Minibinder mutations against a DUF2147 domain-containing protein

The target is a DUF2147 domain-containing protein from Oceanospirillales, possibly a single domain of it.

Target sequence: MRWIIAFAASFMLLTAHAMPSPEGVWRTIDDDTGEARSLVEIQVVNGELRGHIIEIIQSDLPEDEWYCTKCSGDKEGQPFVGLRILEEMTWSERHGDWRDGTITDPANGREYSARLSVMDDDQSLEVRGFVGFSLIGRTQTWERVE

Starting binder, 78 residues: MLEKIIKRFKRFLKKHGLEASAEPNELSDEDYQEFMDFLENSSPSTFEEYGFSKEDAEELWEILEKLGELLKERREQN

Co-folded model of the target and the binder:
Amino acid sequence: MRWIIAFAASFMLLTAHAMPSPEGVWRTIDDDTGEARSLVEIQVVNGELRGHIIEIIQSDLPEDEWYCTKCSGDKEGQPFVGLRILEEMTWSERHGDWRDGTITDPANGREYSARLSVMDDDQSLEVRGFVGFSLIGRTQTWERVE
Amino acid sequence: MLEKIIKRFKRFLKKHGLEASAEPNELSDEDYQEFMDFLENSSPSTFEEYGFSKEDAEELWEILEKLGELLKERREQN
């Protein structure tokens, strides 16, 4: 009897939380200035999260330089719009976040280890990029558009 | 002293537009083990791959080695 009540409560908690999903469109926010920089669409395909830029809102570069000239491989020279900057993220049940993938800075072509977590409000995404290992990095909070 | 190396670490990171993701003296066991594994399996050249000059990569490595040594000593005393 007690486990049936707990099961029903767990089911209602799941529906009440509306199981936060990383999928959708996110506005990237510069953590130094608070200014919106771009829109990124995030998708989960076969259990892997990926994301690409769909729009540039503001950039320090002039528009004719919105190409990833310093990217490597297939990304070299690609326009910022359409560029896949989030790659190969997988869900970690233990940590409650998306990890083990990368984020690319299109301005310098560098890839960083990444972790993503959808916040409890379902409107914020904590984005962490790491240098070497998780202690050294930078954190941004992106805002859900869709 | 641990506090001095932590301050040096944070100053170095800030100079390079980075931050410590957690307080180095309050790492979870998992994060501590990740740090120890990183020190064992890496070298200053790892940071050159992220765009640090050779001199800056060596300085960061020295800071991390000292920090790791002090954190390890602290945990072994308990």
């Amino acid at each position: 009897m007690r486990w049936i009540i707990a099961f029903a409560a767990s089911f209602m908690l799941l529906t009440a939380h509306a199981m936060p999903s990383p999928e959708g469109v996110w506005r990237t926010i510069d953590d130094d200035t608070g200014e919106a920089r771009s829109l990124v669409e995030i998708q989960v395909v076969n259990g892997e999260l990926r994301g690409h830029i769909i729009e540039i809102i503001q950039s320090d570069l002039p528009e004719d330089e919105w190409y990833c000239t310093k990217c490597s491989g297939d990304k070299e020279g690609q326009p910022f719009v359409g560029l896949r900057i989030l790659e190969e993220m997988t869900w970690s049940e233990r940590h409650g976040d998306w990890r083990d993938g990368t984020i690319t800075d299109p301005a310098n072509g560098r890839e960083y280890s990444a972790r993503l977590s959808v916040m409890d409000d379902d409107q914020s995404l904590e984005v962490r990029g790491f240098v070497g290992f998780s202690l050294i990095g930078r954190t941004q909070t992106w805002e859900r558009v869709e | 002293m641990l506090e001095k190396i932590i301050k040096r670490f944070k100053r170095f990171l800030k100079k390079h537009g980075l931050e410590a993701s957690a307080e180095p003296n309050e790492l979870s066991d998992e994060d501590y083990q990740e740090f120890m594994d990183f020190l064992e399996n890496s070298s200053p050249s790892t940071f050159e791959e992220y765009g640090f000059s050779k001199e800056d990569a060596e300085e960061l490595w020295e800071i991390l080695e000292k920090l790791g040594e002090l954190l390890k000593e602290r945990r072994e005393q308990n």

The target site centers on a loop, Gly132 to Leu135, and the flanking strands, which carry Arg128, Val131 and Ile136 to Thr139. Target residues 109 to 112, Arg115, Arg94 and His95 border it. Nothing here has been assayed, and all structures and binding effects are model predictions. Each candidate is compared with the template, the best design so far. Mutated positions always belong to the binder.

Candidate 1. Phe35 to Met with Leu64 to Ile appears beneficial to binding in the model. Met35, in helix 2, rests against target Phe133 as the phenylalanine did. Ile64, in helix 4, keeps Phe133 but loses target Ile136, while binder Ala20 and Leu27 gain contact with target Leu135. These shifts do not clearly explain the gain. Both mutations enter the template.

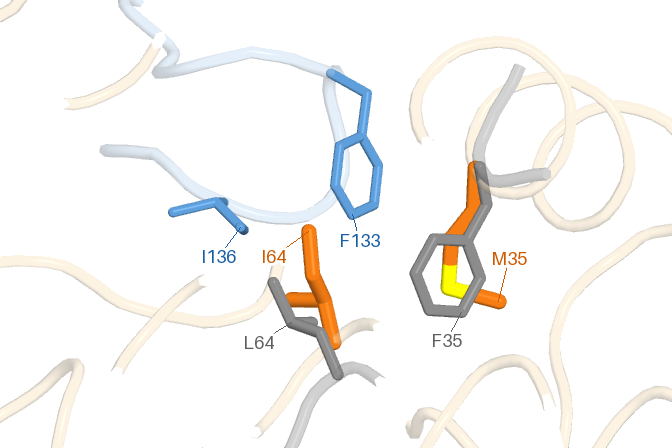
Leu64 to Ile and Phe35 to Met beside target Phe133 and Ile136, with old side chains gray, new ones orange and target residues blue. In every panel, a dashed line is a polar contact in that particular model; some don't hold up in repeat predictions, and the text doesn't count them.

Candidate 2. Glu34 to Gln, Phe38 to Trp and Gly51 to Asp give a predicted regression from the template. In helix 2, Gln34 keeps the hydrogen bonds to target Ser134 but, being neutral, loses the salt bridge to target Arg115. Trp38 adds a hydrogen bond to the target Gly132 backbone, where binder Tyr50 loses one. Loop residue 51 stays peripheral. The lost charge may contribute.

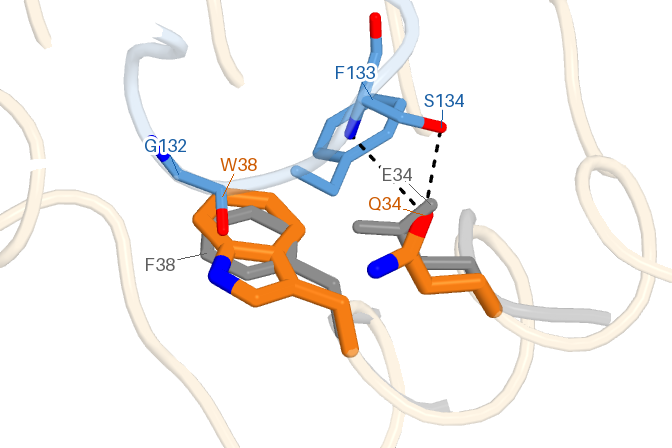
Glu34 to Gln and Phe38 to Trp, overlaid near target Gly132, Phe133 and Ser134.

Candidate 3. The binder with Ala20 to Gly and Ile64 to Leu should bind less avidly than the template, by prediction. Leu64 regains target Ile136, but loop residue 20 gives up its packing against target Leu135. Glycine removes a methyl group and adds backbone flexibility, either of which could outweigh the recovered contact.

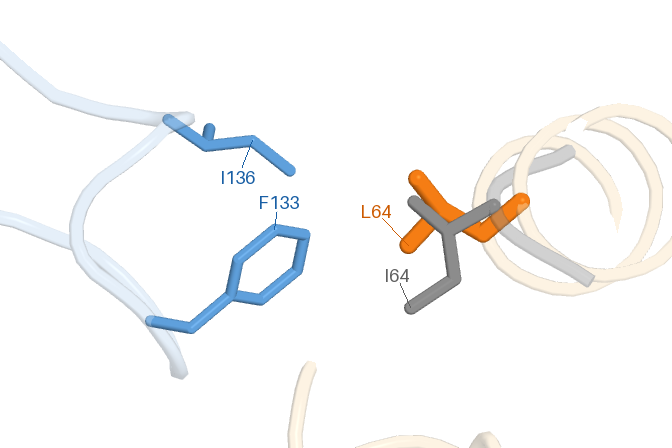
Ile64 to Leu beside target Phe133 and Ile136.

Candidate 4. As a result of Leu18 to Met and Leu60 to Ala, predicted affinity is neither appreciably gained nor lost. Ala60, in helix 4, no longer reaches target Ile136, but loop residue Met18 and binder Leu13 now do. One hydrophobic contact may be compensating for another. The template is unchanged.

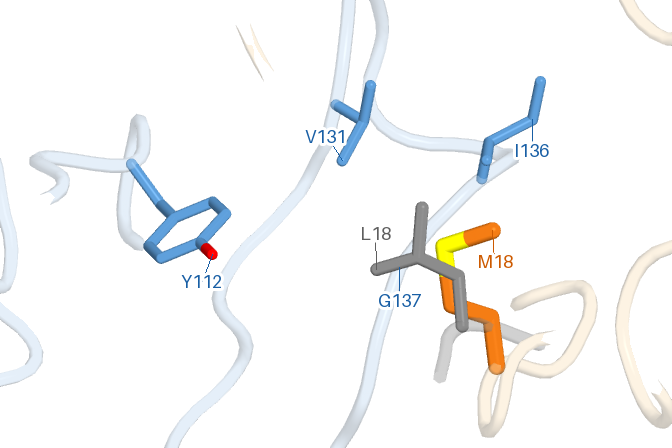
Leu18 to Met near target Tyr112, Val131, Ile136 and Gly137.

Candidate 5. The mutations here are Tyr50 to Phe and Arg74 to Lys, and predicted binding improves. Phe50, in helix 3, keeps its ring against target Tyr112 and Val131 but loses the hydroxyl's bonds to target Ser113 and Gly132. Residue 74 makes no lasting contact in either form. Binder Glu19 gains a salt bridge to target Arg128, while Glu34 loses its bridge to Arg115. The hydroxyl seems dispensable, perhaps because its bonds barely repay its removal from water. Both mutations are carried forward.

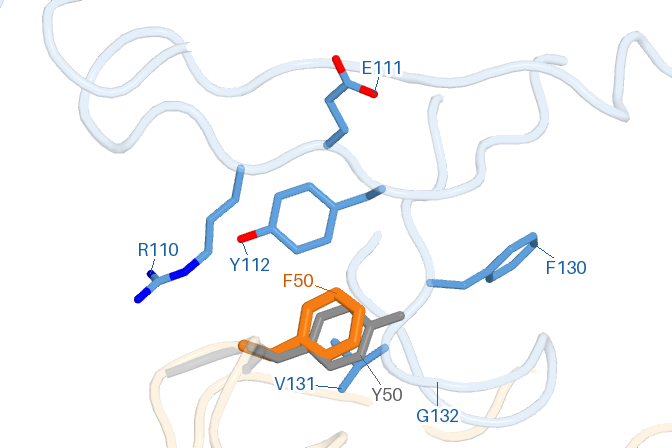
Tyr50 to Phe, overlaid near target Tyr112, Val131 and Gly132.

Candidate 6. Ala20 to Leu, Phe47 to Leu and Leu60 to Ile appear strongly detrimental to predicted binding. Leu20 still meets target Leu135, but Leu47, in helix 3, largely withdraws from target Val131 and Ile136, and Ile60 only grazes Ile136. Binder Glu19 also loses target Arg128. Poorer coverage of the hydrophobic patch is a plausible cause.

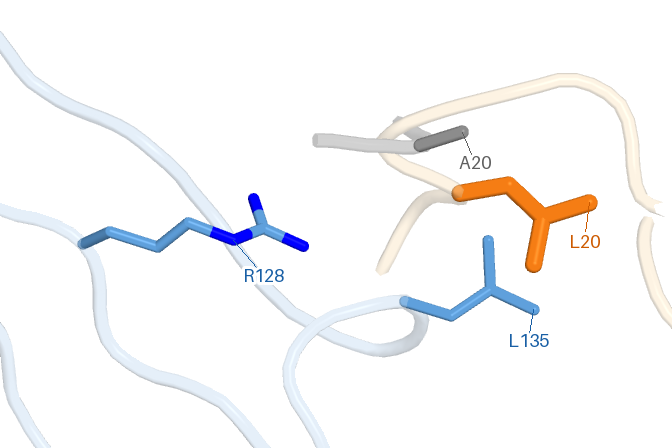
Ala20 to Leu beside target Arg128 and Leu135.

Candidate 7. Glu49 to Ala, Phe50 to Tyr and Ile64 to Leu amount to a computed step back from the template. Tyr50 restores its hydrogen bonds and Leu64 reaches target Ile136. However, residue 49, in helix 3, loses its backbone hydrogen bond to target Arg110, and binder Glu19 parts from target Arg128. The restored contacts seemingly fail to compensate.

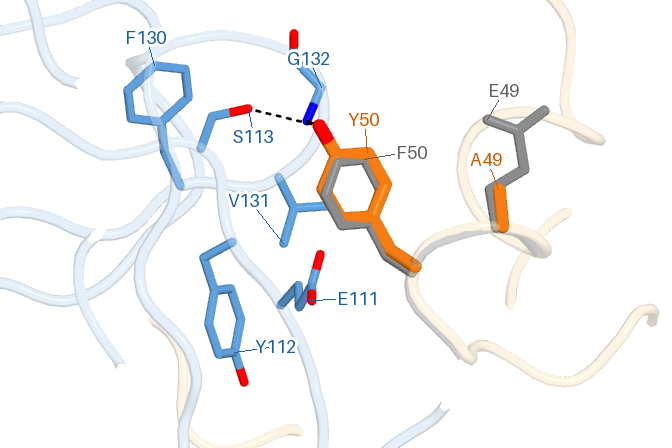
Phe50 to Tyr and Glu49 to Ala, overlaid near target Tyr112, Ser113, Val131 and Gly132.

Candidate 8. The binder with Glu19 to Lys and Glu34 to Lys is expected to bind far less avidly. Loop residue Lys19 trades target Arg128 for salt bridges to target Asp31 and Asp32. Lys34 loses the contacts with target Phe133 and Ser134 and sits near the like-charged target Arg115. Positive charge probably suits this arginine-lined site poorly, although neither reversal is tested alone.

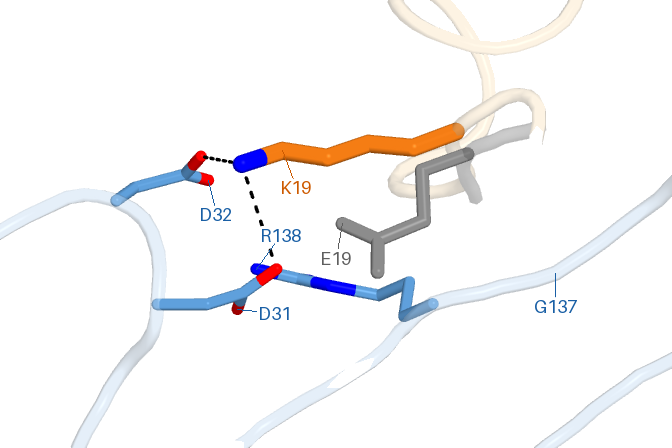
Glu19 to Lys, overlaid near target Asp31, Asp32, Gly137 and Arg138.

Candidate 9. With Leu27 to Tyr and Met35 to Ile, much predicted affinity is lost. Loop residue Tyr27 settles against target Leu135, which the leucine only brushed, and Ile35 touches Leu135 as well as target Phe133. Binder Phe9 and Ala20 meanwhile lose Leu135. The new side chains may displace better-placed partners.

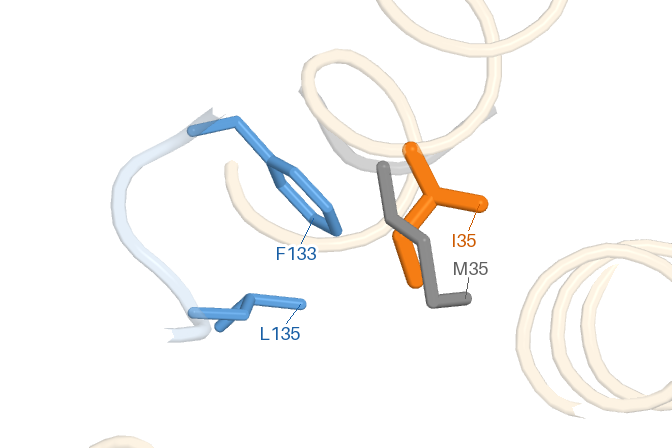
Met35 to Ile beside target Phe133 and Leu135.

Candidate 10. The pair examined is Ser21 to Asn and Asp31 to Ile, and modelled binding worsens. Loop residue Asn21 keeps the hydrogen bonds to the target backbone at Ser134 and Leu135 and adds one to Thr139, but leaves Arg128. Residue 31, in helix 2, remains marginal. Binder Leu13 and Leu18 lose target Ile136 and Val131, respectively, suggesting a less snug fit.

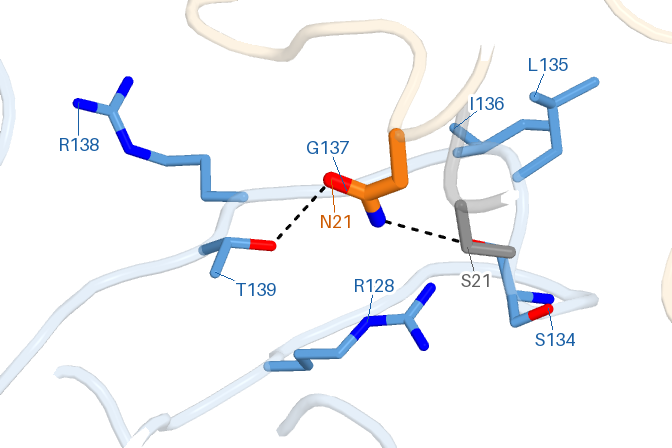
Ser21 to Asn near target Arg128, Ser134, Leu135 and Thr139.

Candidate 11. Ala20 to Gly, Glu34 to Pro and Phe50 to Gly appear highly detrimental to binding in the model. Gly20 slips from target Leu135, Pro34 loses the hydrogen bonds to target Ser134, and Gly50 abandons target Tyr112 and Val131. Proline and glycine may also destabilize their helices. The damage cannot be apportioned.

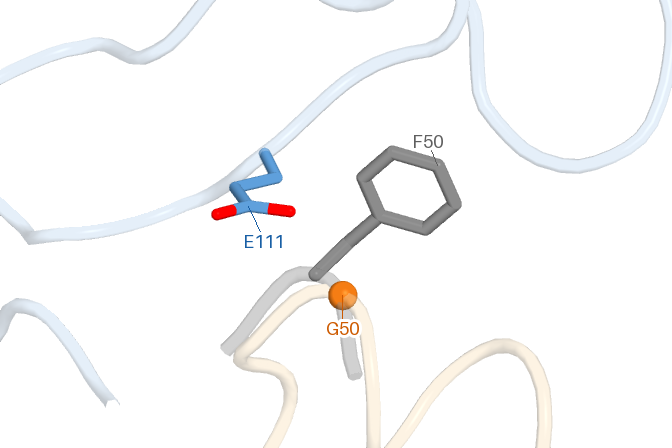
Phe50 to Gly, overlaid near target Glu111.

Candidate 12. Leu13 to Asn, Ala20 to Glu and Phe50 to Val yield a predicted decline from the template. Polar Asn13, in helix 1, all but loses target Ile136, while Glu20 still lies against target Leu135. Val50 misses target Tyr112 and scarcely reaches Val131. Reduced hydrophobic contact is the likely cost.

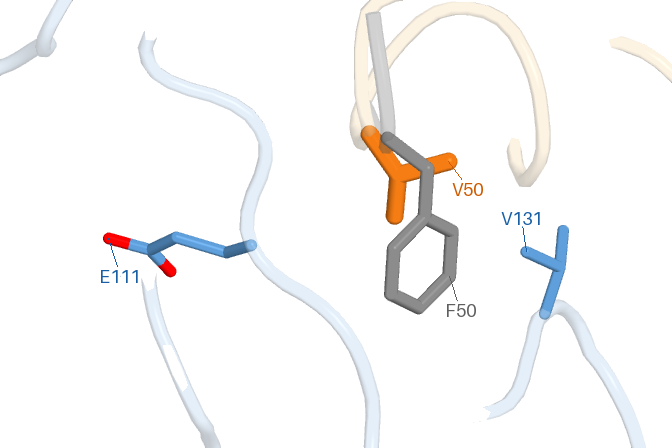
Phe50 to Val, overlaid near target Glu111 and Val131.

Candidate 13. The binder with Leu18 to Asp and Ser21 to Met should bind less avidly, according to the model. Asp18 loses the leucine's packing on target Val131 and Gly137. Met21 spreads across the target loop and strands but lacks the serine's hydrogen bond to the target Ser134 backbone, and binder Glu19 loses target Arg128. Broader contact apparently does not replace these interactions.

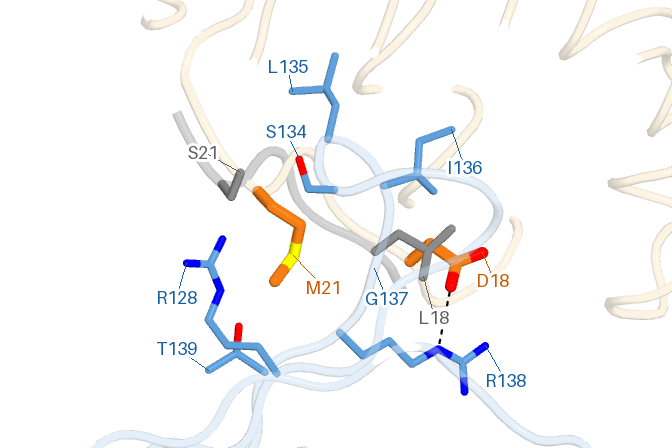
Ser21 to Met and Leu18 to Asp near target Arg128 and Ser134 to Thr139.

Candidate 14. As a result of Glu19 to Asp, Glu49 to Tyr and Ile64 to Leu, predicted affinity is gained. The shorter Asp19 keeps the salt bridge to target Arg128 and the backbone pairing with Gly137, losing the bond to Thr139. Tyr49 adds packing against target Arg110, a favorable partner for an aromatic ring, and a hydrogen bond to the target Glu111 backbone. Leu64 regains target Ile136. None is isolated, and all three join the template.

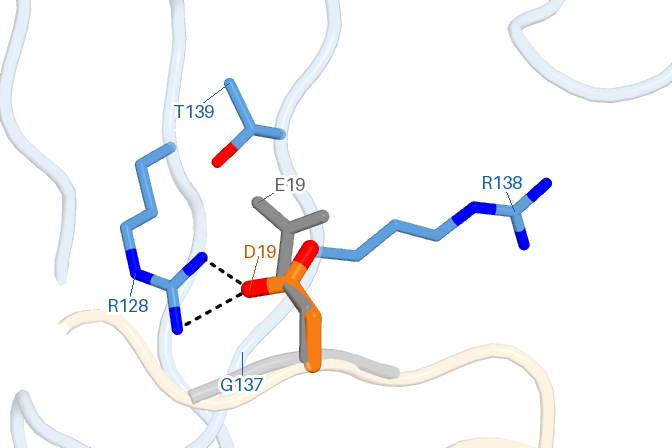
Glu19 to Asp near target Arg128, Gly137, Arg138 and Thr139.

Candidate 15. The changes are Phe38 to Trp and Tyr49 to His, and predicted binding worsens. Trp38 retains the phenylalanine's packing and again bonds to the target Gly132 backbone. His49 keeps only its backbone bond to target Arg110, losing the ring packing and the bond to target Glu111. That loss may be responsible, though Trp38 also features in candidate 2.

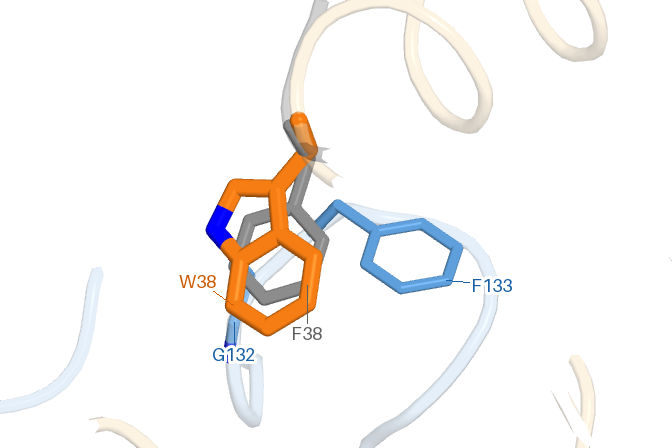
Phe38 to Trp beside target Gly132 and Phe133.

Candidate 16. Ser21 to Leu with Leu64 to Val appears detrimental to computed binding. Leu21 keeps the backbone pairing with target Leu135 but cannot replace the serine's hydrogen bond to target Ser134, and binder Ala20 loses Leu135. The shorter Val64 holds target Phe133 but misses Ile136. Either change could contribute.

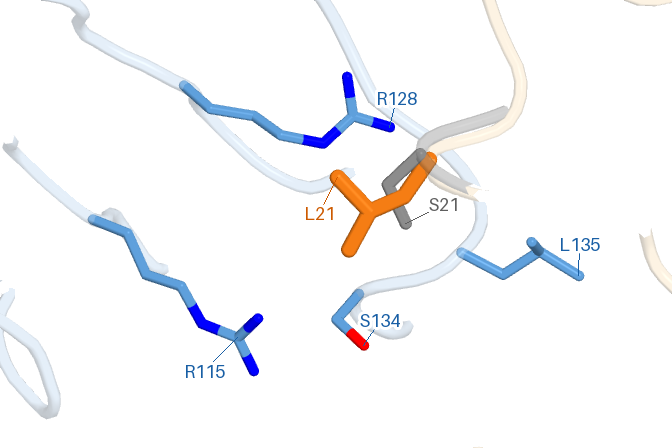
Ser21 to Leu near target Arg115, Arg128, Ser134 and Leu135.

Candidate 17. Leu27 to Met, Met35 to Leu and Tyr49 to Trp produce a large predicted regression. Met27 gains packing on target Leu135 and Leu35 keeps target Phe133, but Trp49 hardly touches target Arg110 and loses both of the tyrosine's hydrogen bonds. As in candidate 9, changing positions 27 and 35 together accompanies a steep decline, so Trp49 need not be the sole cause.

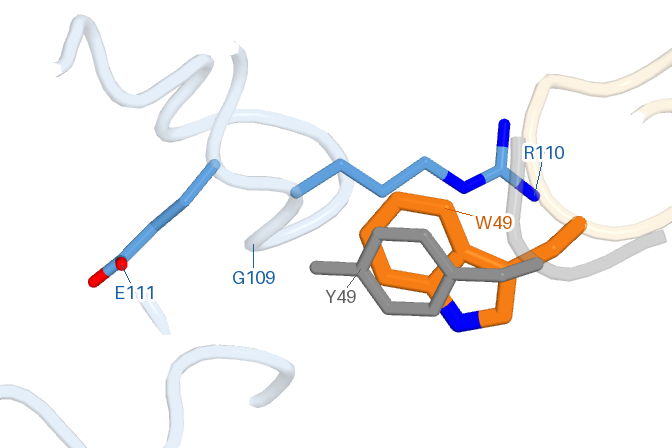
Tyr49 to Trp near target Gly109, Arg110 and Glu111.

The best design is candidate 14, predicted to bind far better than the starting binder and with a confidently modelled interface. It carries Glu19 to Asp, Phe35 to Met, Glu49 to Tyr, Tyr50 to Phe and Arg74 to Lys, with position 64 back at leucine.

Final binder: MLEKIIKRFKRFLKKHGLDASAEPNELSDEDYQEMMDFLENSSPSTFEYFGFSKEDAEELWEILEKLGELLKEKREQN

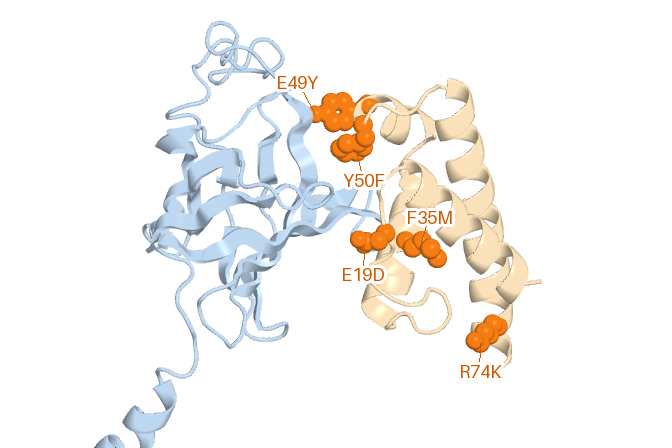
The final complex, with the target pale blue, the binder pale orange and side chains that differ from the start as orange spheres.

The predictions favor hydrophobic coverage of target Val131, Phe133, Leu135 and Ile136. Binder Phe9, Leu13, Leu18, Ala20, Met35, Phe38, Phe47, Leu60 and Leu64 supply it, with Phe50 spanning target Tyr112 and Val131. Around this patch, they favor an acid at binder position 19 facing target Arg128, serine at 21 bonding to the target loop backbone, glutamate at 34 engaging target Ser134, and tyrosine at 49 against target Arg110 and Glu111. Binder Glu30 pairs with target Arg94 and His95 but is never varied.

Because every candidate combines mutations, single-position preferences remain inferences. The predictions argue against lysine at binder positions 19 and 34, glycine at 20, larger residues at 21, proline at 34, tryptophan at 38, polar residues at 13 and 18, loss of the rings at 47 and 50, and replacing Leu27 and Met35 together.